The target was a bacterial dipeptidyl-peptidase SH3 domain-containing protein from Sphingomonadaceae, possibly just one domain of it: MALDPRTHAARRDLADIRLAEYVFAPHYVEPLARIVLRDGVLRESPAADAAIVTHVKAGEAFDLLDTVGETMWGIATQQGLVGYIKAEAIGAGPQEAQA

The starting binder was a nanobody, numbered here sequentially rather than by an antibody scheme: QVQLQESGGGTVQPGGSLKLSCSAAPELAGRIEQEGWFRQAPGQEREFVAGILLETGLKYYADSVKGRFTISRDNAMNAVYLQMNSVKAEDTAVYYCAASDLPGIPTDESDFKYWGQGTQVTVSS

Computed backbone of the complex, before any changes:
């Protein structure tokens, strides 16, 4: 079964732990809820010129899965899309992180 | 040069729970980027169990323990914990706390520079 990396957060080295029943990976990461601080772009890779997956707006939710240099890999949850965004555009999680 | 110290090891029945702790010496605590747990059963290679990135709080797990073990950190105590639930006989091993000054999720034990002396966990039926 091949999963689309733009809609399912799975890489060869790491997968979202919620995908554990569907994909094998050496390691599984627990998503951390974050928020988009300002309008930006979600890209297919960490490179600054990587193809754009989607545009995100300030206030959108973002599930953080990995930090890669100056970028963050994760899920724009309202759009259901996976990719890399500049770390400076991602801030502290929503207040629901408080229990 | 003991900079990491484990505690909490012991004997536990299958299906039971145990909590391991790892303390970092103050001089190390400010320099590390992540802490994790490895384990080694007799006659086996040491294997990764779980890790946490200290800046973000991201937690990651080996396939063999996902859903059963939880890693956590207490910033005030500079302590990292491994909560072991639903333990199995194959979890019997010496558990080592380890730390790295490298950012990002490491893939190999060679990325961890600092190691504790280990604590024994025995799952006995």
């Amino acid at each position: 079964m091949a999963l689309d990396p733009r809609t399912h957060a799975a890489r060869r080295d790491l997968a979202d732990i919620r995908l554990a029943e569907y994909v094998f990976a050496p390691h599984y990461v627990e998503p951390l809820a974050r928020i988009v601080l300002r309008d930006g772009v979600l890209r297919e890779s960490p490179a600054a010129d990587a193809a754009i997956v989607t545009h995100v707006k300030a206030g959108e939710a973002f599930d953080l899965l990995d930090t890669v240099g100056e970028t963050m890999w994760g899920i724009a949850t309202q759009q259901g899309l996976v990719g890399y965004i500049k770390a400076e555009a991602i801030g502290a999680g929503p207040q629901e992180a408080q229990a | 040069q003991v900079q990491l110290q484990e505690s909490g090891g012991g004997t536990v029945q299958p299906g039971g729970s145990l909590k391991l702790s790892c303390s970092a010496a103050p001089e190390l605590a400010g320099r590390i980027e992540q802490e994790g747990w490895f384990r080694q059963a007799p006659g086996q290679e040491r294997e990764f169990v779980a890790g946490i990135l200290l800046e973000t709080g991201l937690k990651y797990y080996a396939d063999s323990v996902k859903g059963r073990f939880t890693i956590s950190r207490d910033n005030a105590m500079n302590a990292v914990y491994l909560q072991m639930n639903s333990v199995k006989a194959e979890d019997t091993a010496v558990y080592y706390c380890a730390a790295s000054d490298l950012p990002g999720i490491p893939t190999d034990e060679s990325d961890f520079k600092y190691w504790g002396q280990g604590t024994q966990v025995t799952v006995s039926s």

The site lay mainly on target strands around His27 to Arg34 and Leu64 to Thr67. In the nanobody's CDR2, Thr56 hydrogen-bonded to target Arg34, Leu58 lay against target Leu32, Leu64, Leu65 and Asp66, and Tyr60 rested on target Val29. Binder Lys59 and Tyr61 paired backbone to backbone with target Glu30 and Tyr28. The framework's Phe48, Asp63 and Lys66 covered target Ala20, Phe24, His27 and Tyr28, while Ile105 of CDR3 reached target Leu14 and Asp66.

All structures and effects on binding here are a prediction model's presumably reasonable guesses, not measurements. Each variant was built on, and compared with, the best design so far, called the baseline.

The first variant combined L58P in CDR2 with T107P in CDR3, and predicted affinity was far lower. The model could not place it reliably. Binder Thr107 had only grazed target His27, whereas Leu58 had filled a largely hydrophobic patch. Proline restricts the backbone and removes its amide hydrogen, so either mutation could have distorted a loop.

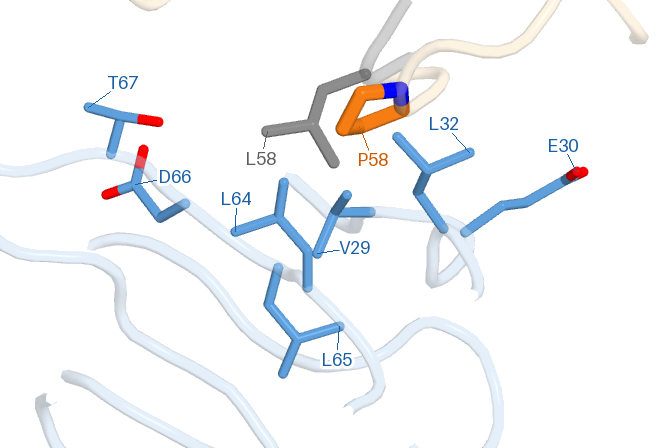
L58P is shown near target Leu32, Leu64, Leu65 and Asp66, with the old side chain gray, the new one orange and target residues blue. Dashes in these pictures mark polar contacts in a single prediction; the text follows the consensus of the predictions, so the two can differ.

D108K, in CDR3, also gave much lower predicted affinity. Binder Asp108 had made no lasting contact with the target, yet the variant had no dependable pose. The contacts did not explain this, though reversing a charge may have disturbed the loop.

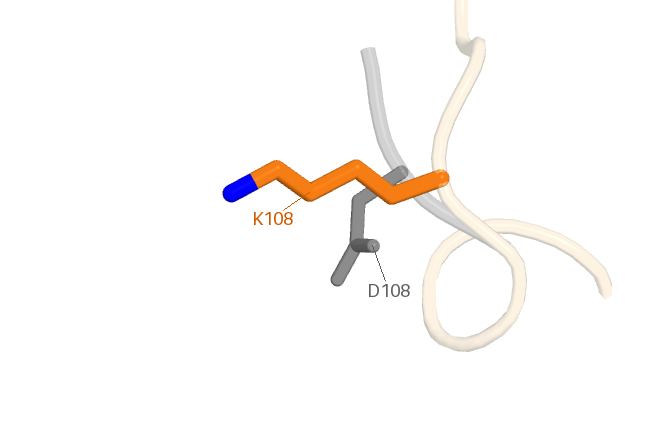
D108K is overlaid on the baseline pose, with no target residue close enough to draw.

With E33D in CDR1 and S110E in CDR3, predicted affinity was higher, and this variant became the baseline. Neither position held a steady target contact before or after, but binder Thr107 now settled against target His27. The benefit was presumably indirect and could not be assigned to either mutation.

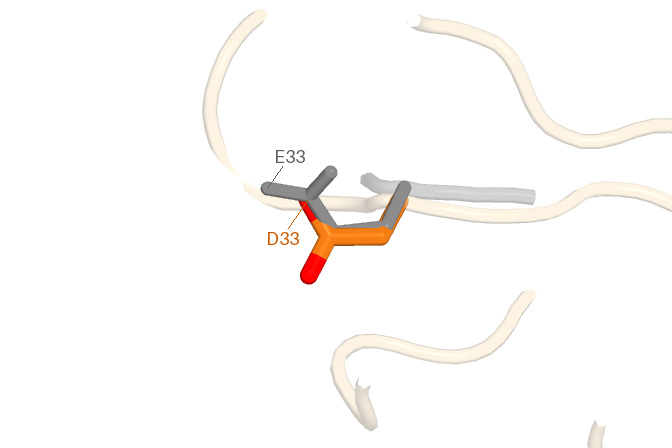
E33D is shown, with no target residue near enough to include.

Pairing L58W with I105V in CDR3 left predicted affinity far lower, and no trustworthy pose emerged. Binder Ile105 had been only brushing target Leu14 and Asp66. Tryptophan may have been too bulky for the space Leu58 filled, although the valine could also have contributed.

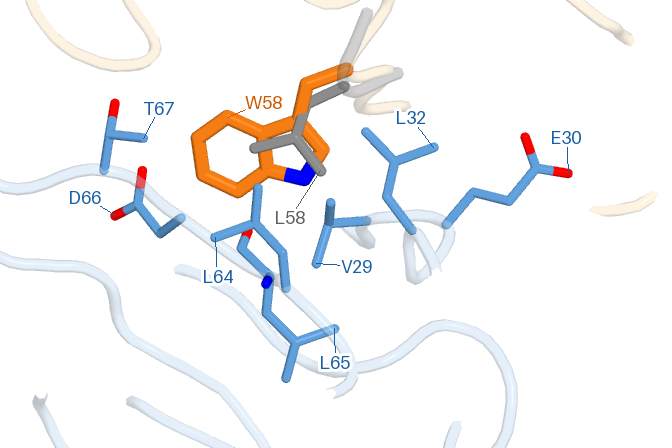
L58W is overlaid on the baseline pose near target Leu32, Leu64, Leu65 and Asp66.

Next came P103N and G104E in CDR3, and predicted affinity was far higher. Binder Pro103 had lacked a steady contact, and Gly104 had only skimmed target Thr67. Now Asn103 made a backbone hydrogen bond to Thr67, and Glu104 lay against target Val68. Binder Ile105 added a backbone hydrogen bond to target Asp66, and Tyr60 met target His27, which Thr107 released. Replacing the proline and glycine plausibly reshaped the loop to suit this strand. Both mutations were carried forward.

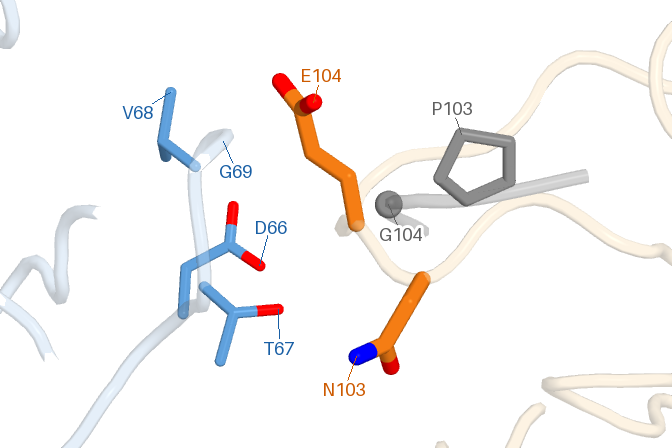
P103N and G104E are shown beside target Asp66, Thr67, Val68 and Gly69.

A29I in CDR1 with L53N in CDR2 left predicted affinity about the same, so neither was kept. Binder position 29 stayed out of steady contact, and Asn53 grazed target Thr67 much as leucine had. Binder Leu58 gained target Val29 and Asn103 bonded to the backbone of target Gly69, while Glu104 left target Val68, with no net benefit.

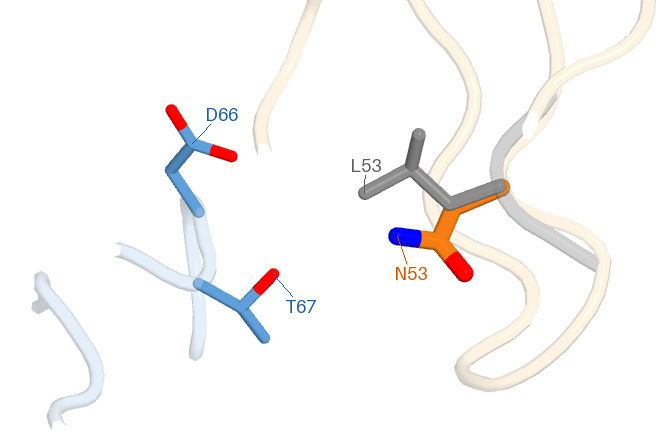
L53N is shown near target Asp66 and Thr67.

Predicted affinity was lower with N103I. The backbone hydrogen bond to target Thr67 survived, so the contacts gave no clear reason. A small polar side chain may suit this loop position better than a branched hydrophobic one.

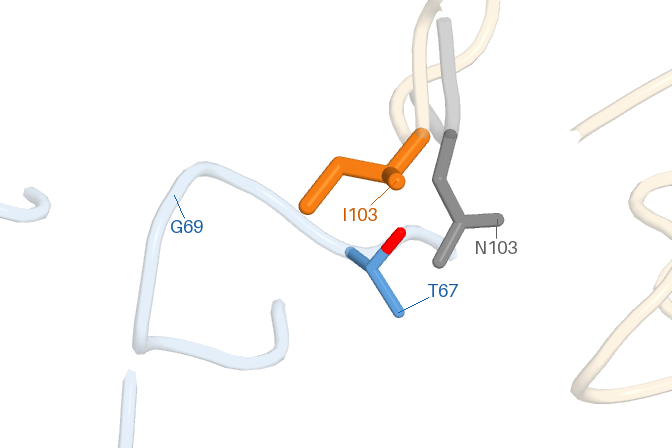
N103I is shown beside target Thr67 and Gly69.

Y60R in CDR2 lowered predicted affinity. Tyrosine had touched target His27 and Val29, but arginine kept only Val29, and binder Glu104 lost target Val68. A flexible, charged chain probably covered this surface less well than a flat ring.

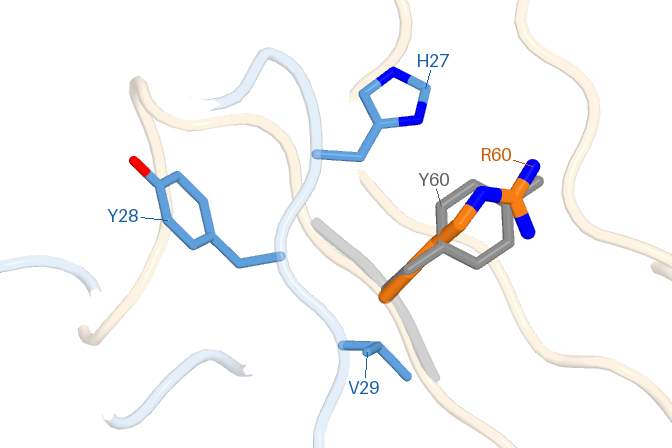
Y60R is shown with target His27, Tyr28 and Val29.

For L58R, predicted affinity was far lower, and the model found no convincing pose. This time the binder's Leu58 was changed alone. Pushing a long, charged side chain among the target's leucines was probably costly, even with target Asp66 nearby.

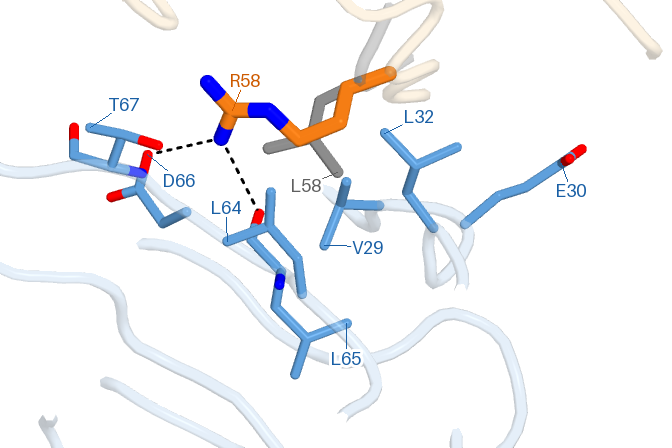
L58R is shown near target Leu32, Leu64, Leu65 and Asp66.

L102R in CDR3 made no real difference to predicted affinity and was not retained. Neither side chain engaged the target steadily, which probably explained the tolerance. Binder Tyr61 gained a hydrogen bond to target Glu30 without evident benefit.

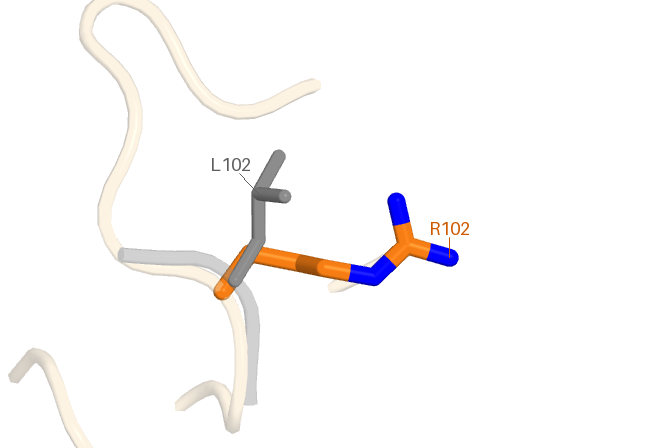
L102R is shown, with no target residue within drawing range.

Together, L58V and N103D gave lower predicted affinity. Binder Val58 kept target Leu64 but no longer reached Leu32, Leu65 or Asp66, while Asp103 preserved the backbone bond to target Thr67. Valine was probably too short for the patch, though the new negative charge may have shared the blame.

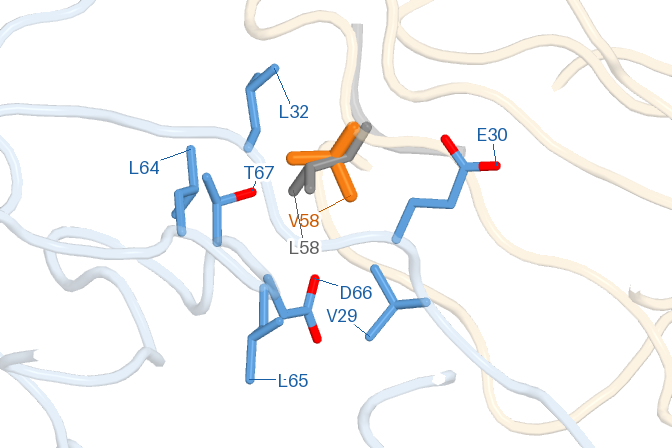
L58V is shown near target Leu32, Leu64, Leu65 and Asp66.

S100G in CDR3 raised predicted affinity and became the new baseline. The position had no steady target contact either way, but the interface shifted. Binder Tyr60 left target His27, lay against target Leu14 and hydrogen-bonded to target Asp66, while binder Tyr61 bonded to target Glu30. Binder Glu104 lost target Val68, and Ile105 lost its backbone bond to Asp66. Glycine's flexibility may have let CDR3 relax and Tyr60 seat better.

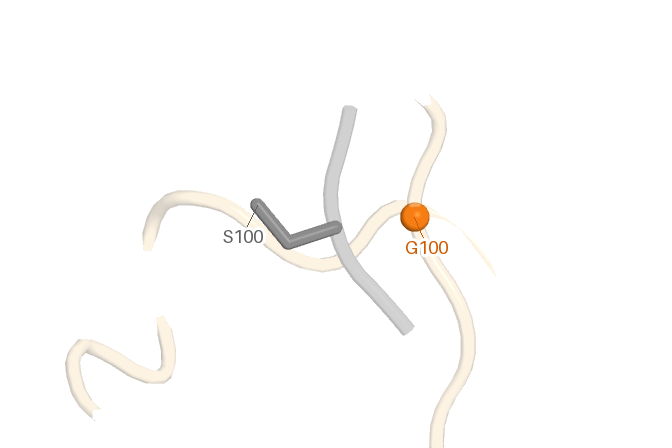
S100G is shown, with no target residue close enough to appear.

The CDR2 pair L53V and Y60I had lower predicted affinity. Binder Val53 lost leucine's faint touch on target Thr67. Ile60 kept target Val29 but gave up Leu14 and Asp66, including the hydrogen bond. Losing tyrosine's reach and hydroxyl seemed the likelier cause, although the mutations were not separated.

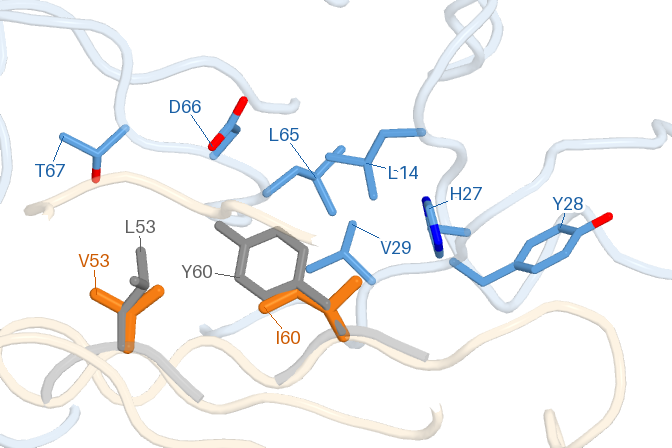
Y60I and L53V are shown with target Leu14, Val29, Asp66 and Thr67.

Y60M alone made predicted affinity far lower. Methionine touched target Leu14 and His27 but lost Val29 and the bond to Asp66, and binder Ile105 slipped off Leu14. Hydrophobicity alone apparently could not replace a rigid ring with a polar tip.

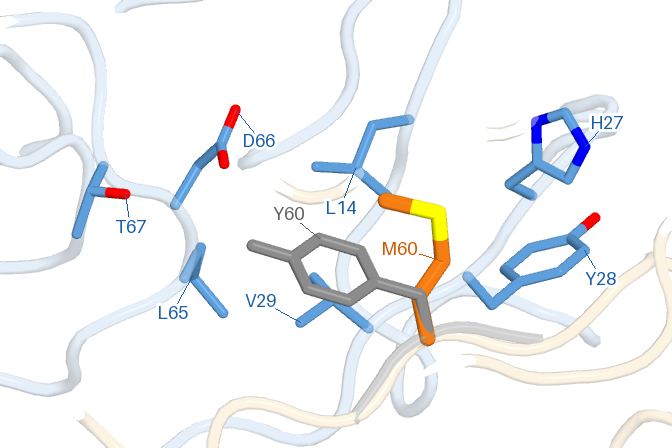
Y60M is shown among target Leu14, His27, Val29 and Asp66.

When Y60M was combined with I105V, predicted affinity was again far below the baseline's. Binder Met60 touched only target Val29, and Tyr61 lost its hydrogen bond to target Glu30. Binder Val105 kept target Leu14 and added Asp66, but this did not make up for the missing tyrosine.

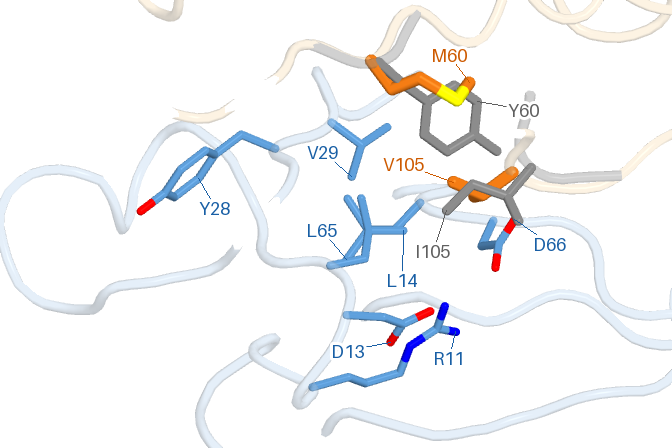
Y60M and I105V are shown with target Leu14, Val29 and Asp66.

Predicted affinity was much lower for K59H in CDR2, which could not be docked with confidence. Binder Lys59 had both paired with the backbone of target Glu30 and lain against that residue. Histidine offers the same backbone, so the side chain presumably mattered, perhaps through lysine's length and positive charge beside an acid.

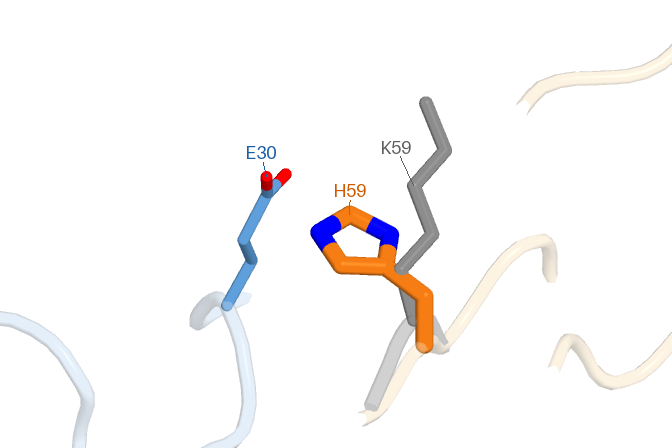
K59H is overlaid on the baseline pose beside target Glu30.

G57F in CDR2 with T107S in CDR3 gave far lower predicted affinity. Binder Phe57 only grazed target Leu32, as glycine had, and Ser107 loosened threonine's hold on target His27. Binder Ile105 gained target Val29 and Asp66, but Tyr60 lost target Leu14 and its bond to Asp66, and Asp63 lost target Pro26. Either mutation might have shifted the pose.

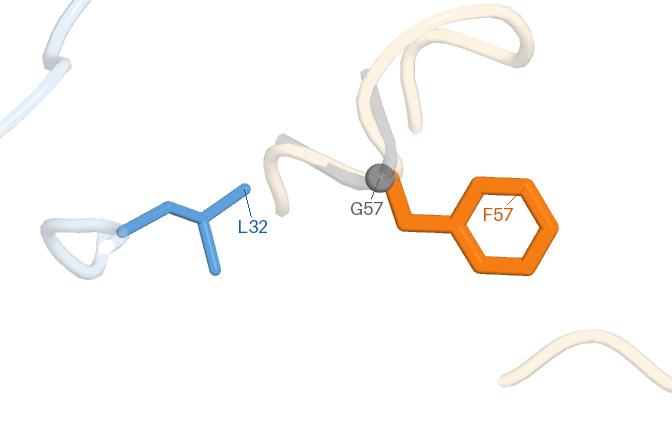
G57F is shown near target Leu32.

With E104R and I105V, predicted affinity was lower. Binder Glu104 had no steady contact by then, and arginine merely brushed target Asp66 and Thr67. Binder Val105 kept target Leu14 and made a backbone bond to Asp66. However, binder Tyr60 again lost Leu14 and its Asp66 bond, and Asp63 lost target Pro26, apparently a poor exchange.

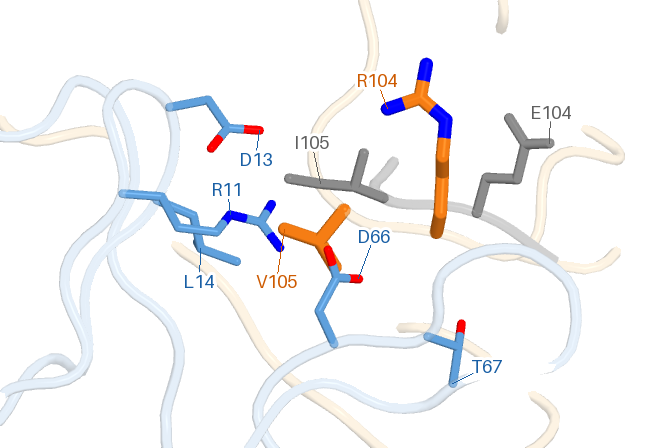
E104R and I105V are shown with target Leu14, Asp66 and Thr67.

The best design was therefore the S100G variant, which also carried E33D, P103N, G104E and S110E. Its interface was modelled with confidence, and its predicted affinity was far higher than the starting nanobody's: QVQLQESGGGTVQPGGSLKLSCSAAPELAGRIDQEGWFRQAPGQEREFVAGILLETGLKYYADSVKGRFTISRDNAMNAVYLQMNSVKAEDTAVYYCAAGDLNEIPTDEEDFKYWGQGTQVTVSS

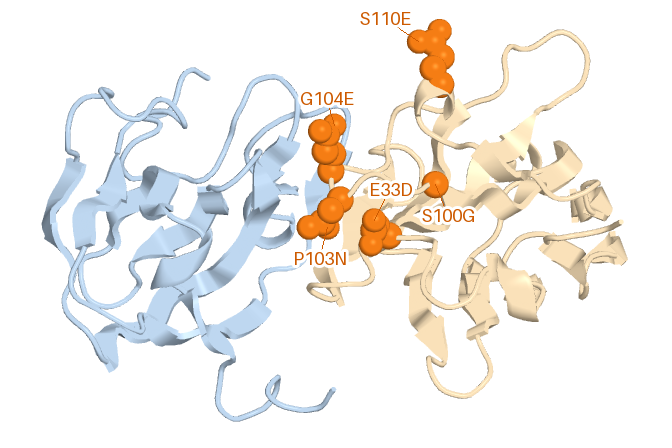
The final complex is shown with the target pale blue, the binder pale orange and the mutated side chains as orange spheres.

For this target, the predictions favored a binder that pairs its backbone with target Tyr28 and Glu30 and keeps its CDR2 core. That meant leucine at binder position 58 for the patch around target Leu32 and Leu64, lysine at 59 beside target Glu30, and tyrosine at 60 to span target Leu14 and Val29 and bond to Asp66. The supporting contacts of binder Phe48, Thr56, Tyr61, Asp63 and Lys66 remained, but these residues were never mutated.

In CDR3, the predictions favored glycine at 100 and asparagine at 103, bonded through the backbone to target Thr67 and accompanied by Glu104. Binder Ile105 stayed on target Leu14 and Thr107 on target His27. They disfavored arginine at 58, histidine at 59, non-aromatic replacements at 60, isoleucine at 103 and lysine at 108. Proline, tryptophan and valine at 58 also fared poorly, though only alongside other mutations.